Client: The target is the bacterial UPF0235 protein KKG35_11820: MPYLSAGGDNAVLLEIYVQPKSSKNRVCGIHNRMLKIAITAPPVDGKANSQITAFLAKLFRVPKSAVTLVSGLQGRTKKVSVSGINLEQARAVLSTIL

The starting nanobody is: QVQLVESGGGSVQPGGSLRLSCVVSGYTSDLAYAGWFRQVPGKGLEWVSGINVRRDIAYYADSVKGRFTISQDNAKNTVYLQMNSLKPEDTAMYYCAALLVDERTGEIYDYWGKGTQVTVSS

Backbone model:
């Protein structure tokens, strides 16, 4: 999983590609070795980032505060930290939706 | 309506074994992931094990690898956790959890059981 790596002792890093203005929030598969996520929000900063944070928190069953955008605040390519989970747990969840 | 019902908890001595079951009922054709979490009172939830239902691939927390085995019987919509070589630190309320993925929309739904108690003490 090229888009998934360790982010420390109890965290993972995700590299994601965001498709805005979609009909639904969902995982769309892999794009250029990134996890492609569709969101309904327009590509206006803050709104898209907030939806991505909430979506990932739900997916991994962590608090929204555990999901932090590390880079790509203004772009479609984003790096995200998810704390409170490890690689094995993240692989278990992501393997079911890809 | 989707429901998850755990069973198989109980009391055992250290070194003993238990088998937990989680029966998933309702609209289960979209079941993608099933897993087990545990909680000691006053502490947070700990992920124990998960299974990719469609590919039959199992995943484990380091603390249970080699002792616990997750498996499934798709004909019965049931997920199992075989717990061997139990230790006092395995004492917790064990919860079954599931993710369903709607094939038409890609939407993800999560469900939880009510839990079953496992107690390991002499």
């Amino acid at each position: 999983m090229p888009y998934l790596s360790a982010g420390g002792d109890n965290a993972v890093l995700l590299e994601i590609y965001v498709q805005p203005k979609s009909s639904k929030n969902r995982v769309c598969g892999i794009h250029n070795r990134m996890l492609k996520i569709a969101i309904t929000a327009p590509p206006v900063d803050g709104k898209a980032n907030s939806q991505i944070t909430a979506f990932l928190a739900k997916l991994f069953r962590v608090p929204k505060s555990a999901v932090t955008l590390v880079s790509g605040l203004q772009g479609r390519t984003k790096k995200v930290s998810v704390s409170g989970i490890n690689l094995e747990q993240a692989r278990a969840v992501l393997s079911t939706i890809l | 309506q989707v429901q998850l019902v755990e069973s198989g908890g109980g009391s055992v001595q250290p070194g003993g074994s238990l088998r937990l079951s989680c029966v998933v009922s309702g609209y289960t054709s979209d079941l993608a992931y099933a897993g087990w979490f545990r909680q000691v009172p006053g502490k947070g939830l700990e992920w124990v094990s998960g299974i990719n239902v469609r590919r039959d691939i199992a995943y484990y927390a380091d603390s249970v690898k080699g002792r616990f085995t997750i498996s499934q019987d798709n004909a019965k919509n049931t997920v199992y956790l075989q717990m061997n070589s139990l230790k006092p630190e395995d004492t917790a309320m064990y919860y079954c959890a599931a993710l369903l993925v709607d094939e038409r929309t890609g939407e993800i739904y999560d469900y939880w059981g009510k839990g079953t108690q496992v107690t390991v003490s002499s």

Where do they meet?

Consultant: Numbering each chain sequentially, binder Tyr33, Trp47, Asn52 and Tyr59 lie along the target helix spanning Glu88 to Ile97. The binder's CDR3 loop reaches target Lys24, Arg61 and Ile97. All structures and outcomes here are computed, not measured.

Client: Binder Tyr33 touches target Ala92 and Thr96, while Tyr59 lines the helix and hydrogen-bonds to target Ser95. Where does Y33R with Y59H stand against the start?

Consultant: Far behind in predicted binding, with no reliable pose. The helix may prefer the tyrosines' broad rings to these more polar replacements.

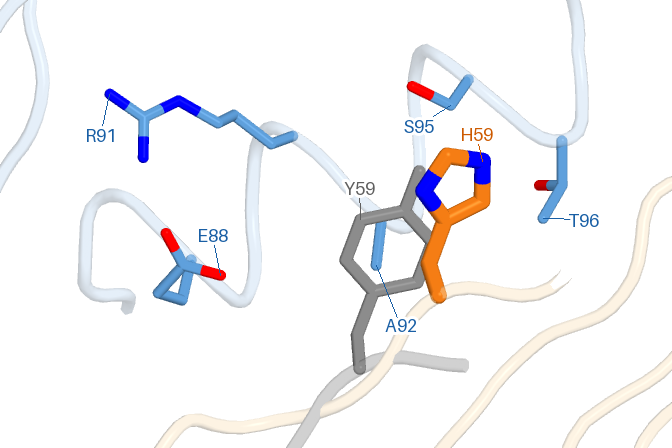
Y59H near target Glu88, Ala92 and Ser95, with the old side chain gray, the new orange and target residues blue. Throughout, dashed lines are the polar contacts of just the one model drawn; a bond that most other predictions lack is treated as absent in the text.

Client: Binder Val101 grazes target Ile97, and Glu103 has no stable contact. Does V101R with E103P favor or disfavor binding?

Consultant: The pair strongly disfavors predicted binding. No dependable pose emerges; proline may distort the loop, or arginine may suit its nonpolar neighbor poorly.

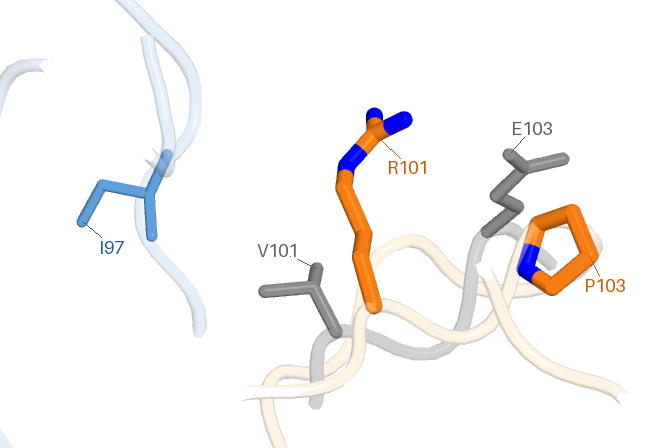
V101R and E103P with target Ile97.

Client: Y59K replaces the tyrosine bonded to target Ser95, and I108D the isoleucine against target Ile97. Do they weaken the interaction?

Consultant: Yes, greatly, in the prediction, leaving the binder's placement uncertain. Both put charges where uncharged side chains pack, a likely cost.

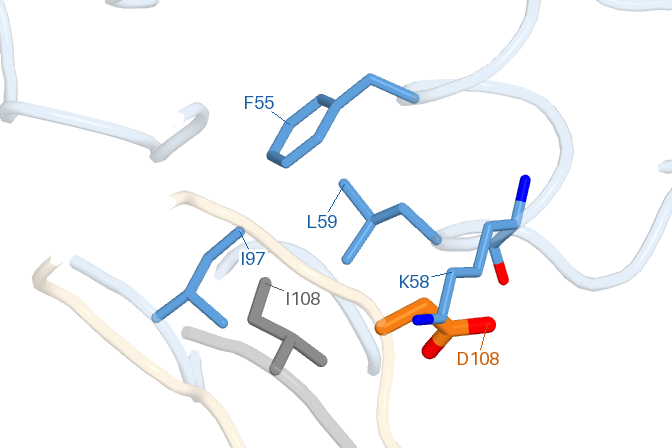
I108D overlaid on the earlier pose, near target Phe55, Leu59 and Ile97.

Client: Y33L replaces the ring on target Ala92 and Thr96, and R104E a residue without a steady partner. Where does this variant stand?

Consultant: Far ahead in predicted binding, so it becomes the working design. Binder Leu33 touches target Ala92, Val93 and Thr96, Glu104's backbone bonds to target Lys24, and binder Ile108 gains target Phe55 and Leu59. Some other loop contacts with target Arg61 and Lys24 disappear. Leucine plausibly fits the helix more snugly, though neither swap is isolated.

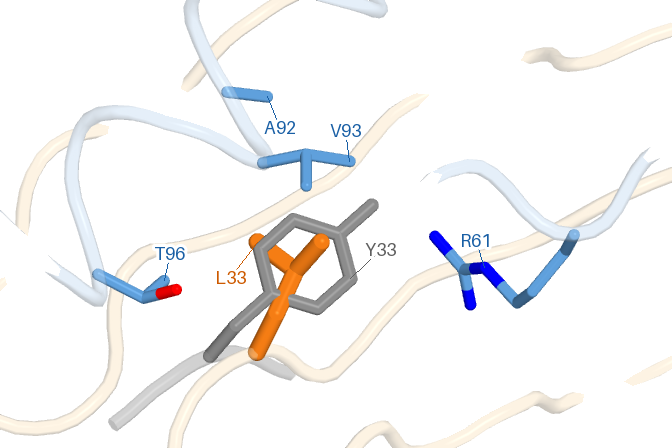
Y33L beside target Ala92, Val93 and Thr96.

Client: Binder Leu99 brushes target Leu59, Arg61 and Val93, and Thr105 brushes target Lys24 and Asn25. Comment on whether L99D with T105L favors binding.

Consultant: It is predicted to disfavor binding heavily, and no clear pose forms. Aspartate may be costly to strip of water beside those nonpolar residues.

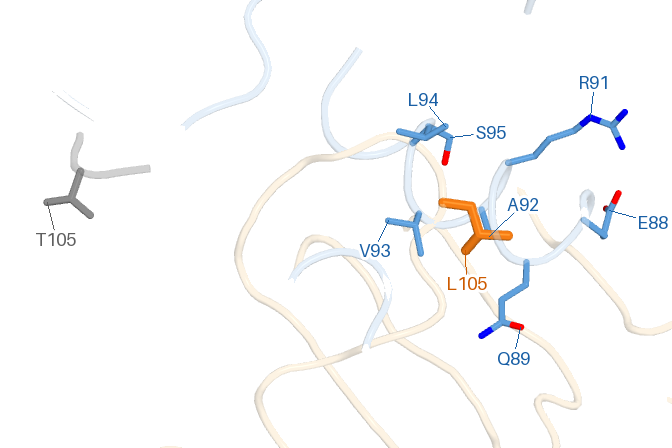
T105L overlaid on the earlier pose, with target Glu88, Arg91 and Ser95.

Client: Binder Ala32 touches target Thr96, next to Leu33 on the helix. Do A32E and L33G weaken the interaction?

Consultant: Yes, the modelled interaction is far weaker, without a trustworthy pose. Glycine presumably forfeits leucine's packing, and the added charge may compound that.

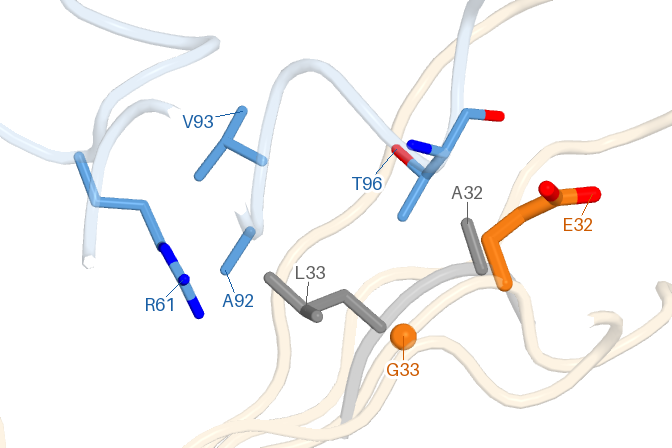
A32E and L33G overlaid on the earlier pose, near target Ala92, Val93 and Thr96.

Client: L33P changes the same helix contact, and E103Q a residue whose backbone bonds to target Lys24. Where does that leave binding?

Consultant: Behind the working design, as predicted. Binder Pro33 has no steady contact, Ala32 leaves target Thr96, and Gln103 only skims the target. Contacts gained at target Arg61 and Ile97 apparently cannot replace the helix packing.

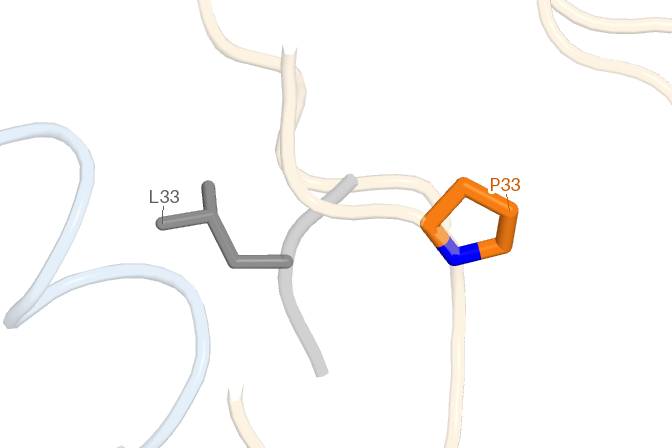
L33P, with the old binder overlaid on the new pose.

Client: Binder Ile108 rests on target Phe55, Lys58 and Leu59, and Leu33 on the helix. Does L33M with I108K favor binding?

Consultant: It sharply disfavors computed binding, and the pose is unresolved. Lysine's charge on a largely nonpolar patch is a plausible cause, though methionine may contribute.

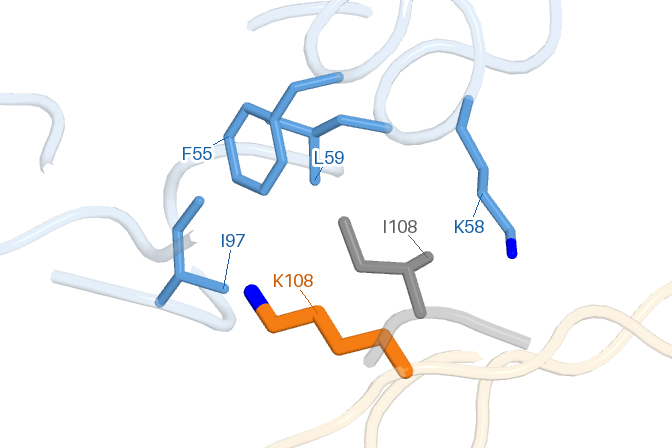
I108K overlaid on the earlier pose, near target Phe55, Lys58 and Leu59.

Client: L33T alters the helix contact, and D110N the aspartate against target Arg61. Is the interaction weakened?

Consultant: Yes, it is expected to be much weaker, with no convincing pose. Threonine may be too short and polar to replace leucine, but the effects are not separated.

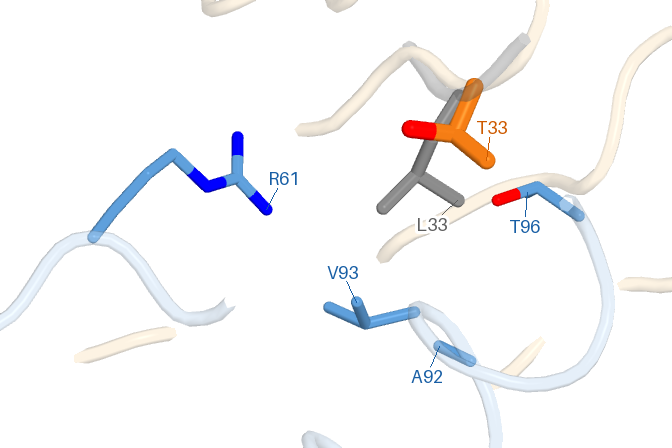
L33T overlaid on the earlier pose, near target Ala92, Val93 and Thr96.

Client: Binder Ala34 has no stable contact, and Val101 just reaches target Ile97. Where does A34I with V101Y stand?

Consultant: Ahead in predicted binding, and both swaps join the working design. Binder Tyr101 lies against target Ile97 and hydrogen-bonds to target Val27's backbone. Binder Leu99 gains target Arg61 and Val93, and Asp110 forms a salt bridge with that arginine, while binder Ala32's packing and Asn52's bond to target Ser95 go. Tyrosine's reach probably helps; binder Ile34 still lacks a steady contact but could act indirectly.

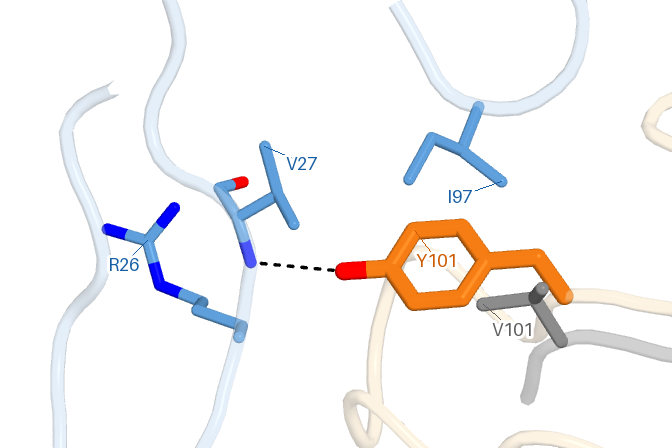
V101Y beside target Arg26, Val27 and Ile97.

Client: Y101K replaces that bridge between target Val27 and Ile97, and L31F a leucine grazing target Thr96. Is binding favored or disfavored?

Consultant: Strongly disfavored, by prediction. Binder Phe31 still only grazes, Lys101 bonds to the backbone of target Ile97 instead, and binder Ile108 loses target Phe55 and Lys58. The tyrosine may help position the whole loop.

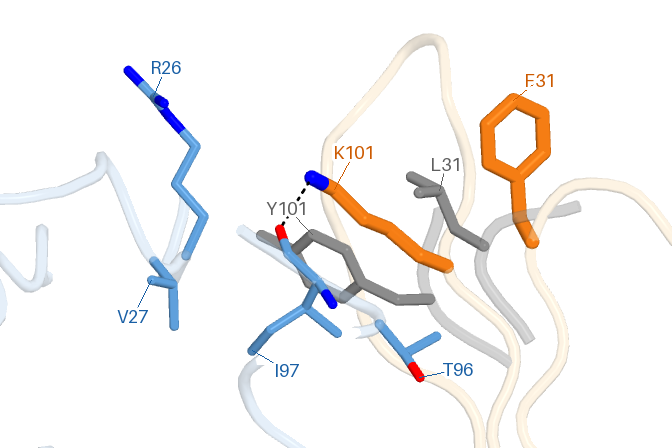
L31F and Y101K near target Val27, Thr96 and Ile97.

Client: Binder Tyr109 has no steady partner, while Asp110 pairs with target Arg61. Do Y109S and D110N weaken the interaction?

Consultant: No, the modelled interaction tightens, and both carry forward. Binder Asn110 gives up the salt bridge but stays against target Arg61 and bonds to target Lys58's backbone, which may compensate. Binder Ser109 makes no lasting contact. Since D110N is tolerated here, threonine looks the likelier problem in its earlier pairing, though the background differs.

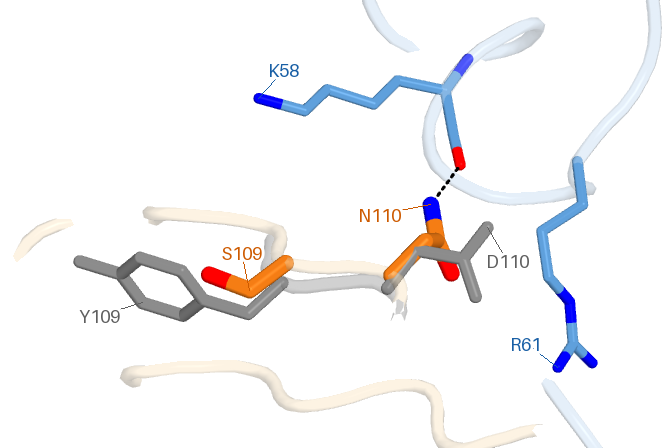
Y109S and D110N with target Lys58 and Arg61.

Client: L33V shortens the residue on target Ala92, Val93 and Thr96, and Y101H the one reaching target Val27. How does this variant compare?

Consultant: Its predicted binding falls far behind. Binder Val33 misses target Val93, His101 bonds to target Thr96's backbone instead of Val27, and binder Ile108 loses some packing. Both replacements seem too short.

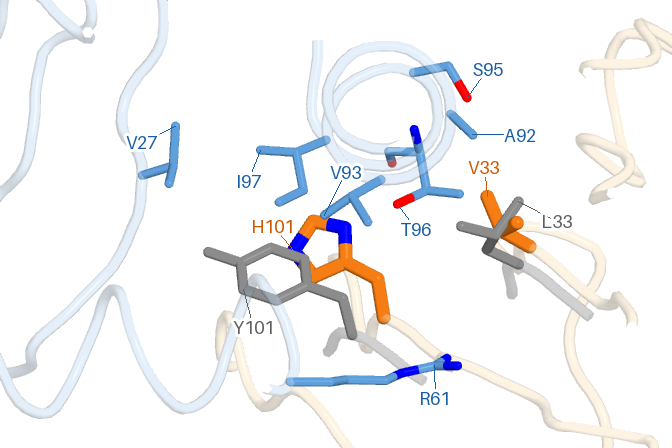
L33V and Y101H near target Val27, Val93, Thr96 and Ile97.

Client: Binder Asn52 touches target Thr96, and Gly106 skims target Asn25, Arg26 and Phe55. Do N52Y and G106N favor binding?

Consultant: They greatly disfavor it in the model. Binder Tyr52 keeps target Thr96 and Asn106 meets target Arg26, but binder Tyr101 loses its bond to target Val27 and Ile108 its packing on target Lys58. Added bulk may displace the loop.

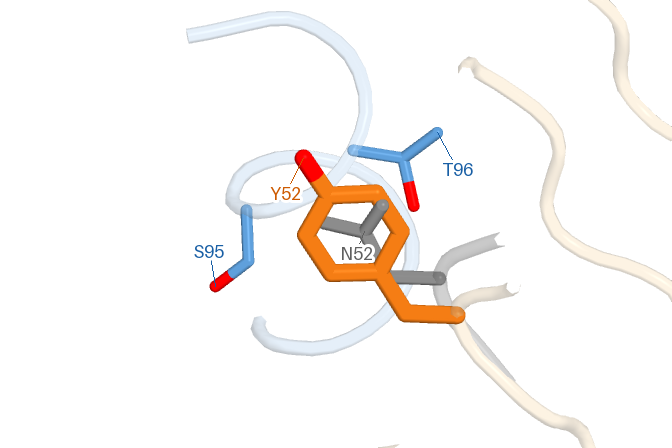
N52Y beside target Ser95 and Thr96.

Client: Binder Leu99 sits on target Val93, and Tyr101 spans target Val27 and Ile97. Does L99Y with Y101T weaken binding?

Consultant: Yes, predicted binding drops steeply. Binder Tyr99 adds packing and a bond to target Leu59's backbone, but Thr101 retains only target Ile97. Losing the tyrosine's reach probably outweighs those gains.

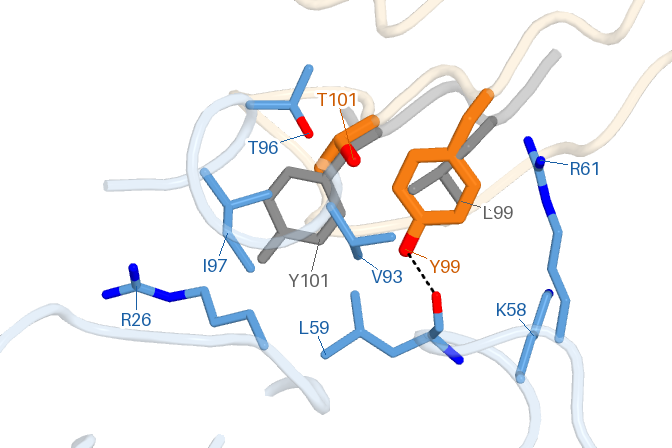
L99Y and Y101T near target Leu59, Arg61, Val93 and Ile97.

Client: Binder Asn52 contacts target Thr96, and Glu104 now only brushes target Lys24. Where does N52E with E104W stand?

Consultant: About level in predicted binding, so the working design stays. Binder Glu52 adds a hydrogen bond to target Ser95, while Trp104 hardly engages. The new bond may merely replace one with water.

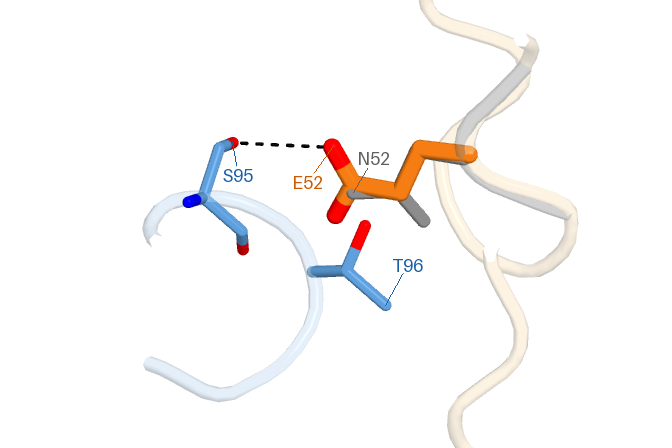
N52E beside target Ser95 and Thr96.

Client: Binder Glu104 and Thr105 both lightly touch target Lys24. Comment on whether E104Y with T105W favors binding.

Consultant: It disfavors computed binding. Binder Tyr104's backbone bonds to target Lys24, and Trp105 remains peripheral. These contacts do not explain the decline.

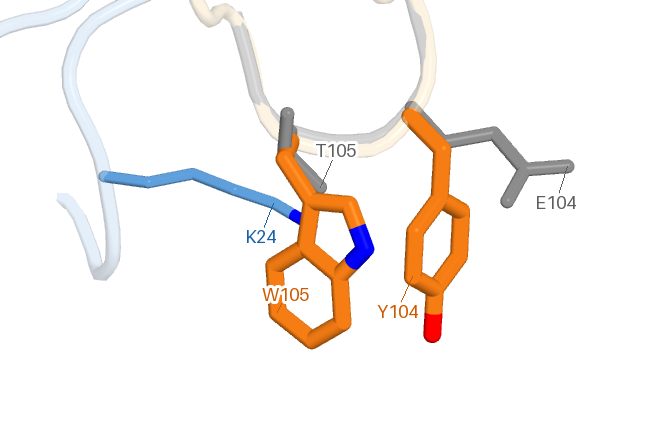
E104Y and T105W with target Lys24.

Client: L99H changes the contact with target Val93, and Y101N the bridge from target Val27 to Ile97. Does the interaction weaken?

Consultant: Yes, by a wide predicted margin. Binder His99 shifts to target Leu59 and Arg61, and Asn101 scarcely reaches the target. Lost nonpolar packing and the missing backbone bond are likely causes.

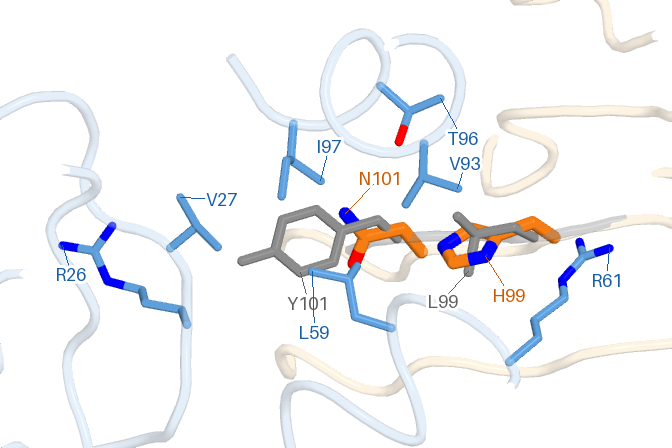
L99H and Y101N near target Val27, Leu59, Arg61 and Val93.

Client: Which design is best overall?

Consultant: The one carrying Y33L, A34I, V101Y, R104E, Y109S and D110N, with a confidently modelled interface and predicted binding far better than the start: QVQLVESGGGSVQPGGSLRLSCVVSGYTSDLALIGWFRQVPGKGLEWVSGINVRRDIAYYADSVKGRFTISQDNAKNTVYLQMNSLKPEDTAMYYCAALLYDEETGEISNYWGKGTQVTVSS

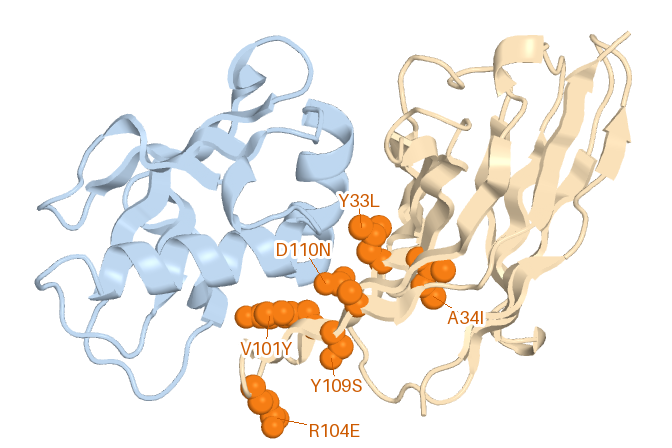
The final complex, with the target pale blue, the binder pale orange and changed side chains as orange spheres.

Client: What does this target want from a binder?

Consultant: The predictions favor nonpolar packing supported by hydrogen bonds to the target's backbone. On the binder, that means leucine at 33 over target Ala92, Val93 and Thr96; leucine at 99 on target Val93; tyrosine at 101 linking target Ile97 and Val27; isoleucine at 108 on target Phe55, Lys58 and Leu59; and asparagine at 110 by target Lys58 and Arg61. Binder Trp47 and Tyr59 hold the helix, and Phe37 meets target Arg61.

Because the swaps come in pairs, individual preferences are inferences. Still, the predictions argue against charges at binder positions 59, 99, 101 and 108, shorter side chains at 33 or 101, and adding bulk at 52 and 106 together. Large rings at 104 and 105 bring no predicted benefit.